A binder for this site on a winged helix-turn-helix transcriptional regulator from Bacillales has to cover a chemically mixed surface. Serines, glutamines and charged side chains sit among hydrophobic and aromatic ones, across helices, strands and loops, and any polar group that gets buried needs a partner to replace its water.

Target sequence: MVTIDLDTKVKFLHGLSHKTRNQILECIKDREKTVSEIVTDMKASQSNISQHLSCLKDCGLIVGRQEGKYIYYSLRNQQVRDLLSMIDIVLADVQNDIASCKNFVQGGDC

Starting design, an 83-residue minibinder: MTLEEAEKIFKEIDRILDKLSSLQKAGKSLDEVARRFLEKEEETKEILKEIEENEEFKEVDPKIADDIELSKYIIEKYREENQ

In silico complex, binder last:
Amino acid sequence: MVTIDLDTKVKFLHGLSHKTRNQILECIKDREKTVSEIVTDMKASQSNISQHLSCLKDCGLIVGRQEGKYIYYSLRNQQVRDLLSMIDIVLADVQNDIASCKNFVQGGDC
Amino acid sequence: MTLEEAEKIFKEIDRILDKLSSLQKAGKSLDEVARRFLEKEEETKEILKEIEENEEFKEVDPKIADDIELSKYIIEKYREENQ
Repeated sequence: MVTIDLDTKVKFLHGLSHKTRNQILECIKDREKTVSEIVTDMKASQSNISQHLSCLKDCGLIVGRQEGKYIYYSLRNQQVRDLLSMIDIVLADVQNDIASCKNFVQGGDC
Repeated sequence: MTLEEAEKIFKEIDRILDKLSSLQKAGKSLDEVARRFLEKEEETKEILKEIEENEEFKEVDPKIADDIELSKYIIEKYREENQ
């Protein structure tokens, strides 16, 4: 049995708690991509993407693989992929309730 | 930043990363490229910082985005070995 420190768990969940970072995770979900591919797919700035990639990597959600002159980013493992799928399954059940939540609509903190 | 300064920065990054490709083709490890980055660590960090703060250069050439990311990866990967 593995015991996870609560502060660590909260930092991990915070890594997921951003629209742009979730868009990056969806962008690389099915295959690894370079930064330029992610920037192109999301039509976003390199600086913004690179900062979010660093956050995702520090939180253990993605890894980078160097090959030649490129870094290819991918989900860390199947467990992360399964986690993202489970979040979607849960949201399919409750998304109308969340969309009506005043705290999320106004960017507030629940 | 002037156009001439921007061209110098991009040329320096490309030159360093071209050496990575050459060393890998010769069977040398990424460690050798990292040592060259670390010999000029402060200069390289200043260049990377200036490029990241100027959105115009990042939007002009997608390859620059990949070059920046690889430069950061090399520095991060081998910094701990030289502390």

All structures and outcomes here come from computational prediction, and none has been checked by experiment.

At the start, the binder's third helix makes most of the contacts, while its first helix reaches target K69 and Q66. Each variant is made from the working design, the best so far, and compared with it. Mutated positions always belong to the binder.

The first variant changes E to Q at position 55, and predicted binding is about the same. The glutamate, in a loop, only grazes target S45 and S47, and the glutamine only grazes S45. Its charge seems to matter little at the edge of the site, and the working design stays as it is.

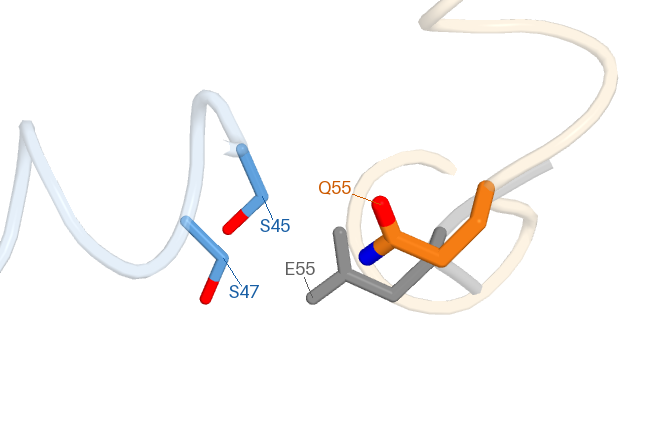
E to Q at position 55 near target S45 and S47, with the old side chain in gray, the new one in orange and target residues in blue. Here and below, any dashes link polar atoms that lie close in one sampled model; some don't hold up in repeat predictions, and the text doesn't count them.

With S to I at position 71, in the third helix, the design ranks about level. Neither side chain makes lasting contact with the target, so the added hydrophobic surface has no partner there. Elsewhere, binder Q24 loses its hydrogen bond to target Q66, and binder K63 is no longer close to target K69. The mutation is not kept.

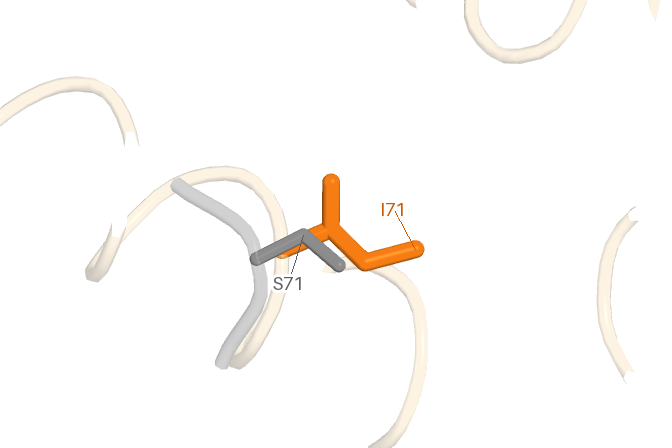
S to I at position 71, with no target residue near enough to draw.

Combining A to R at position 65 with L to S at position 70 gives a design predicted to bind more weakly. In the working design, the alanine rests against target Q46 and the leucine against target Q66, K69 and I71. The variant has no reliable placement on the target, and this pair alone cannot show which mutation is responsible.

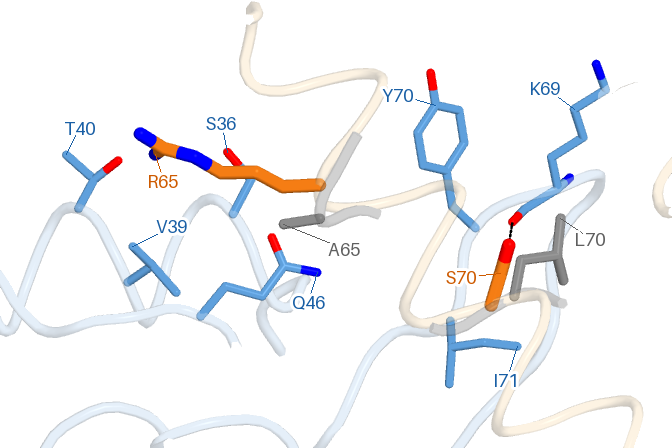
A to R at position 65 and L to S at position 70, with target residues including Q46, K69 and I71.

The next variant pairs E to Y at position 69 with E to V at position 76, and it ranks worse. Binder E69 lies against target V35, I71 and Y73 and hydrogen bonds to target S50 and Y73. Binder E76 forms a salt bridge with target K57, though it also sits near the like charge of target D58. Removing both carboxylates may cost useful polar contacts, but the new pose is too uncertain to tell.

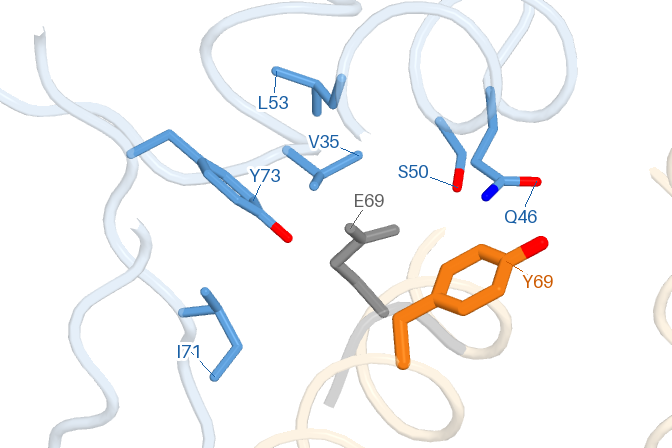
E to Y at position 69, laid onto the earlier pose among target V35, S50, I71 and Y73.

On its own, A to R at position 65 is predicted to bind worse. The alanine's contact with target Q46 gives way to an uncertain binding arrangement, perhaps because a long, charged side chain does not fit where a methyl group does. This mutation could account for the earlier loss when it was paired with serine at position 70.

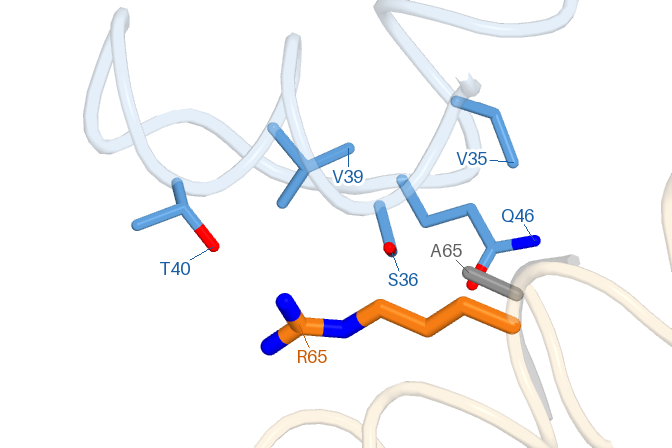
A to R at position 65, with target V35, S36, V39, T40 and Q46.

Changing K to E at position 63, also in the third helix, brings a predicted loss. The lysine sits near target K69, so reversing its charge might be expected to help, yet the variant finds no dependable pose. The contacts do not explain this, and the starting sequence remains the working design.

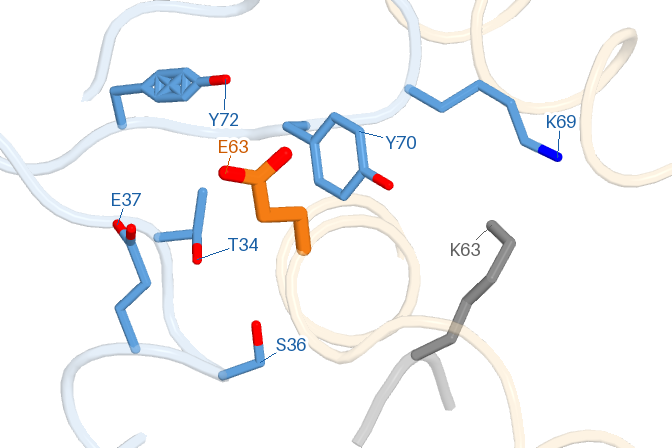
K to E at position 63, laid onto the earlier pose near target residues including E37, K69 and Y70.

With S to I at position 21 and P to A at position 62, the design is predicted to bind much more tightly. In the first helix, the serine hardly reaches target K69, whereas the isoleucine lies against it. Position 62 only brushes target S36 with either residue. New contacts also join binder L17 to target K69, binder L70 to target Y70 and binder I74 to target Q66.

A lysine's hydrocarbon stem is a good partner for isoleucine and leucine, and replacing proline may let the third helix settle differently. Either mutation could contribute, and both enter the working design.

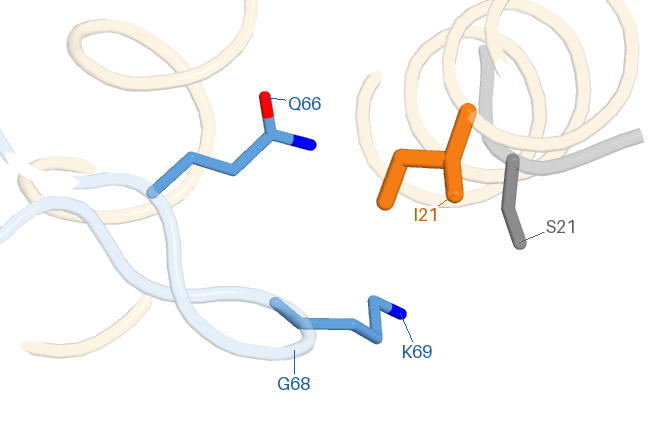
S to I at position 21, with the old binder laid onto the new pose beside target Q66, G68 and K69.

Reverting A to P at position 62 while changing D to E at position 66 ranks far worse. The aspartate, in the third helix, hydrogen bonds to the backbone of target V35 and S36 and to the S36 side chain, and it touches target S36 and Y70. Glutamate keeps the S36 bonds and adds one to target T34, but loses the V35 bond. The proline still only skims target S36.

Binder E52 gains contacts with target S47 and S50, but binder L17 leaves target K69, and binder E69 stops lying against target I71 and Y73. The longer acid, the proline or both may be shifting the binder.

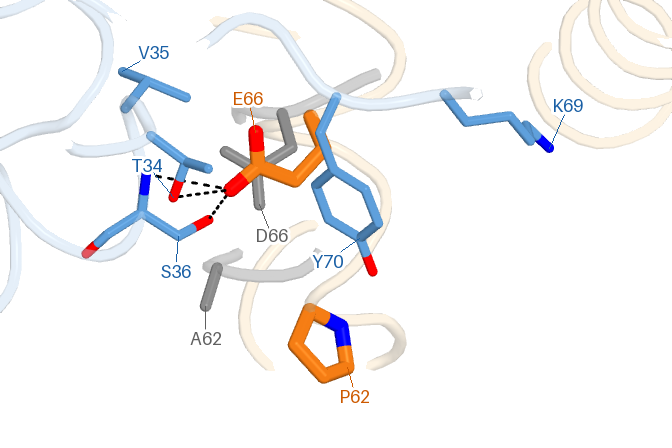
D to E at position 66 and A to P at position 62, with target T34, V35, S36, K69 and Y70.

For D to H at position 66, predicted binding is much weaker. Histidine hydrogen bonds to the backbone of target K69 but gives up all of the aspartate's bonds to target V35 and S36. Those residues begin a helix, where exposed backbone NH groups typically welcome a short carboxylate, and the ring appears to be a poor substitute.

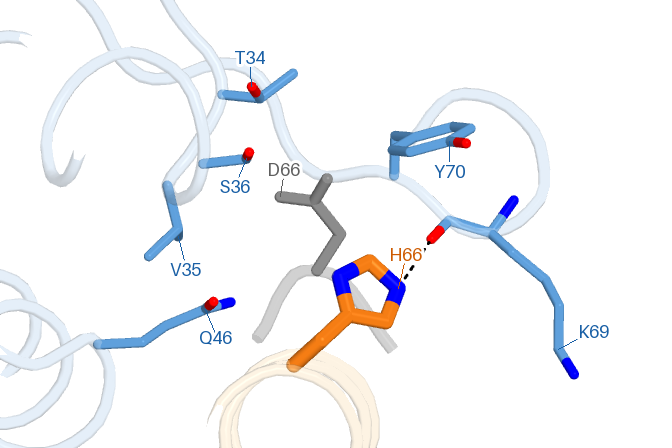
D to H at position 66, with target residues including V35, S36 and K69.

The mutation D to M at position 66 is predicted to bind worse. Methionine keeps the contact with target Y70 but makes none of the hydrogen bonds, and binder L70 loses touch with that tyrosine. Hydrophobic contact apparently cannot replace the polar anchoring, so the working design keeps its aspartate.

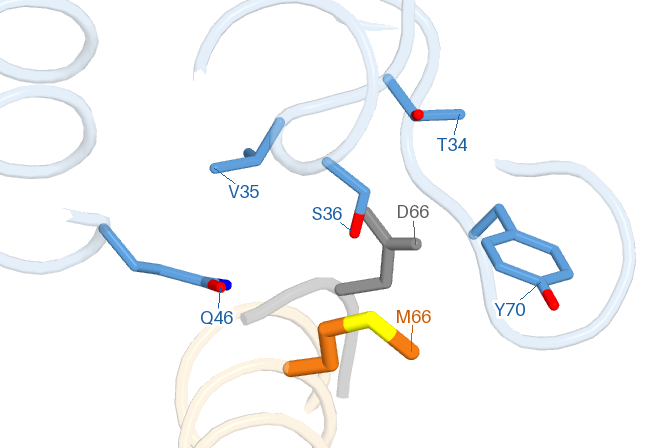
D to M at position 66, with target T34, V35, S36, Q46 and Y70.

A variant with E to Y at position 69 and L to F at position 70 shows a large predicted loss. The glutamate bonds to target S50 and Y73, and the leucine lies along target Q66, K69, Y70 and I71. With the two rings in their place, the binder cannot be positioned with any certainty. Crowding is plausible, though neither mutation is tested alone.

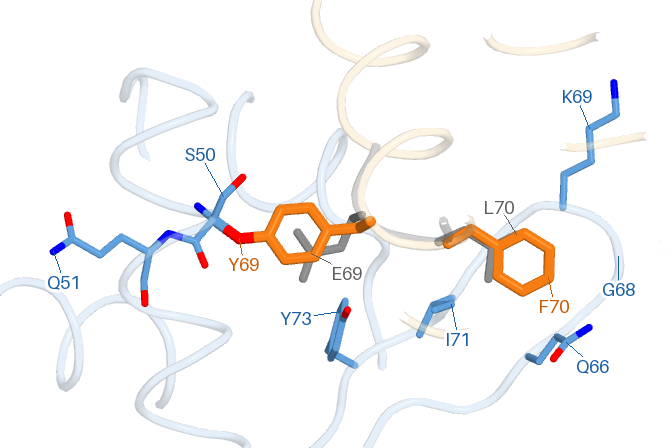
E to Y at position 69 and L to F at position 70, with target residues including S50, Q66, K69, I71 and Y73.

With E to R at position 69, the design ranks much worse. Arginine still touches target V35, I71 and Y73 and bonds to target S50, but the hydrogen bond to target Y73 disappears. Binder D66 also loses its bonds to the backbone of target V35 and S36, which suggests that a long, positive side chain here disturbs the neighboring anchor.

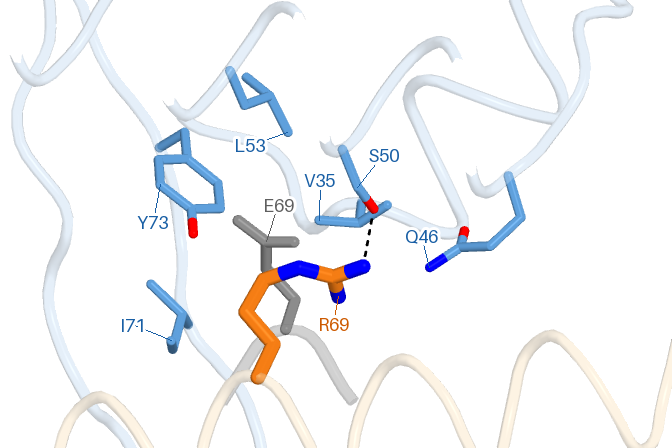
E to R at position 69, with target residues including V35, S50, I71 and Y73.

Together, A to N at position 65 and E to N at position 69 are predicted to bind more weakly. Binder N65 still meets target Q46. Binder N69 keeps the glutamate's nonpolar contacts and its bond to target Y73, but not the bond to target S50, while binder D66 loses its bond to the target V35 backbone. The cause could be added bulk at 65 or lost charge at 69.

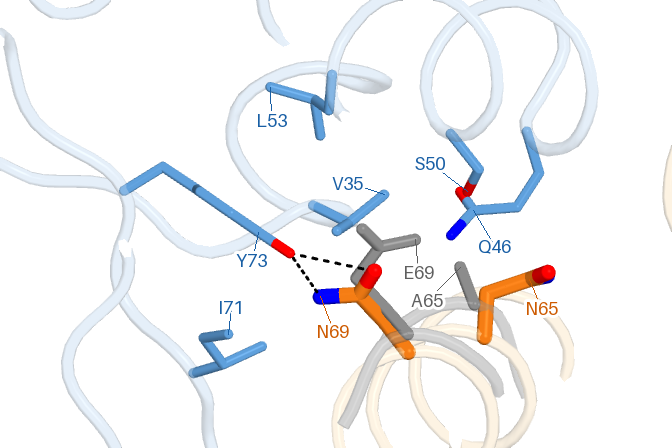
E to N at position 69 and A to N at position 65, with target residues including V35, Q46, S50 and Y73.

Changing L to R at position 70 makes predicted binding far weaker. The leucine's contacts with target Q66, K69, Y70 and I71 are replaced by no trustworthy pose. A large cation beside target K69 may suffer both crowding and repulsion, and the working design is unchanged.

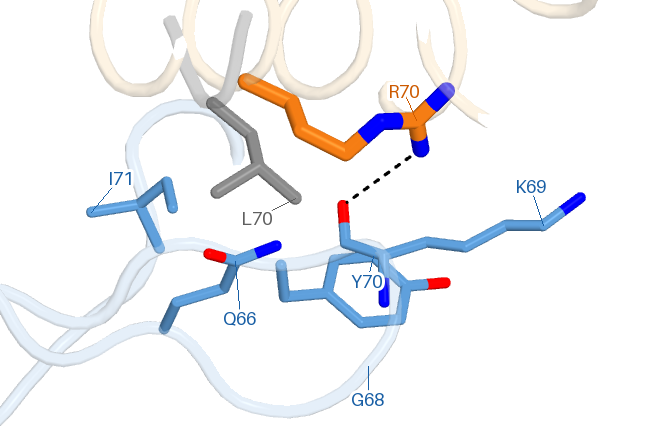
L to R at position 70, with target Q66, G68, K69, Y70 and I71.

The variant with E to D at position 69 is predicted to bind better. Aspartate stays against target V35 and Y73 and keeps the Y73 hydrogen bond, while giving up target I71 and S50. Elsewhere, binder E52 gains a bond to the backbone of target Q46, binder E76 moves away from target D58, and binder D66 loses its bond to target V35.

These mixed changes do not fully explain the gain. Given the results with tyrosine, arginine and asparagine, a reasonable inference is that this position prefers a compact side chain with a negative charge. The mutation joins the working design.

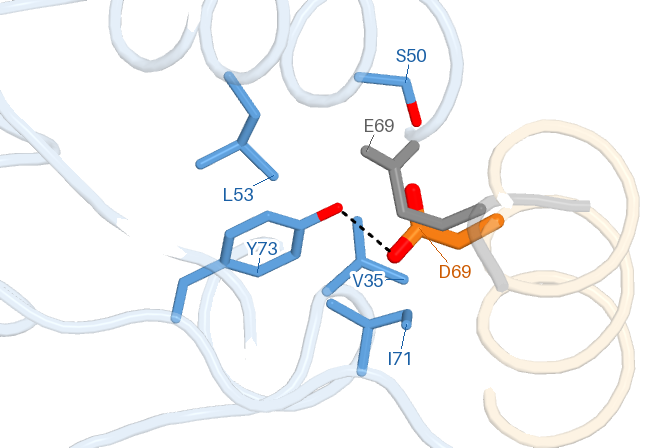
E to D at position 69, with target V35, S50, L53, I71 and Y73.

With L to S at position 70, the design is predicted to bind more tightly. Serine gives up most of the leucine's contacts, but still touches target I71 and adds a hydrogen bond to the backbone of target K69. Binder D69 now bonds to target S50, and binder Y73 reaches target K57 and bonds to the backbone of target G64.

The smaller residue may let the helix sit closer, consistent with the losses in variants carrying phenylalanine or arginine here. Serine's earlier poor showing came in another background and alongside arginine at 65, which ranks worse by itself. The mutation is kept.

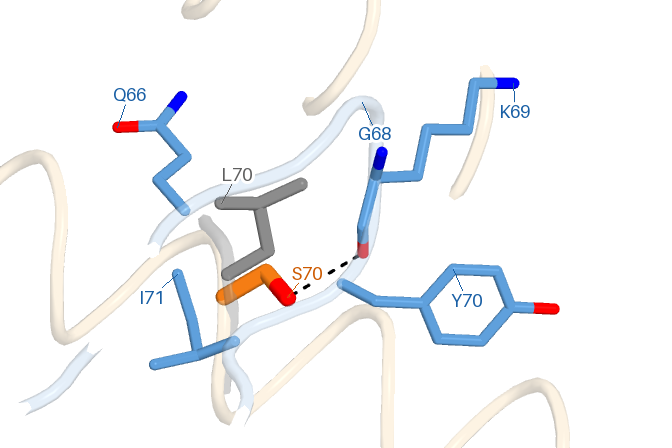
L to S at position 70, with target Q66, G68, K69, Y70 and I71.

This variant is the best overall. It carries S to I at position 21, P to A at position 62, E to D at position 69 and L to S at position 70. It ranks far better than the start, and its interface is predicted with confidence.

Final design: MTLEEAEKIFKEIDRILDKLISLQKAGKSLDEVARRFLEKEEETKEILKEIEENEEFKEVDAKIADDIDSSKYIIEKYREENQ

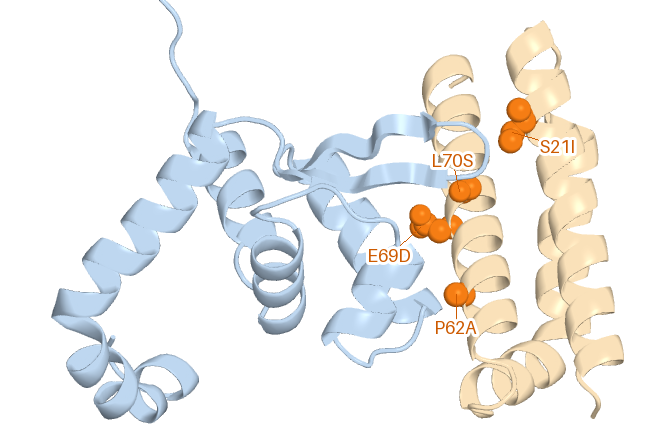
The whole final complex, with the target in pale blue, the binder in pale orange and side chains that differ from the start as orange spheres.

Against this target, the predictions favor short polar side chains at the center of the binder's third helix. Binder D66 bonds to target T34 and S36, binder D69 to target S50 and Y73, and binder S70 to the backbone of target K69. Alanine suits position 65, facing target Q46. Larger binder residues lie further along, with Y73 against target K57, G64 and I71, and I74 against target Q66.

From the first helix, the favored design surrounds target K69, with L17 and I21 supplying hydrophobic contact and D14 and D18 forming salt bridges. The gain with isoleucine at 21 is seen only together with alanine at 62.

The predictions disfavor arginine at binder positions 65, 69 and 70, histidine or methionine at 66, and glutamate at 63. Aromatic rings at 69 and 70 and glutamate at 66 also fare poorly, though only in combinations. Binder E76 and E80 remain near the like charge of target D58, and whether relieving that would help is unresolved.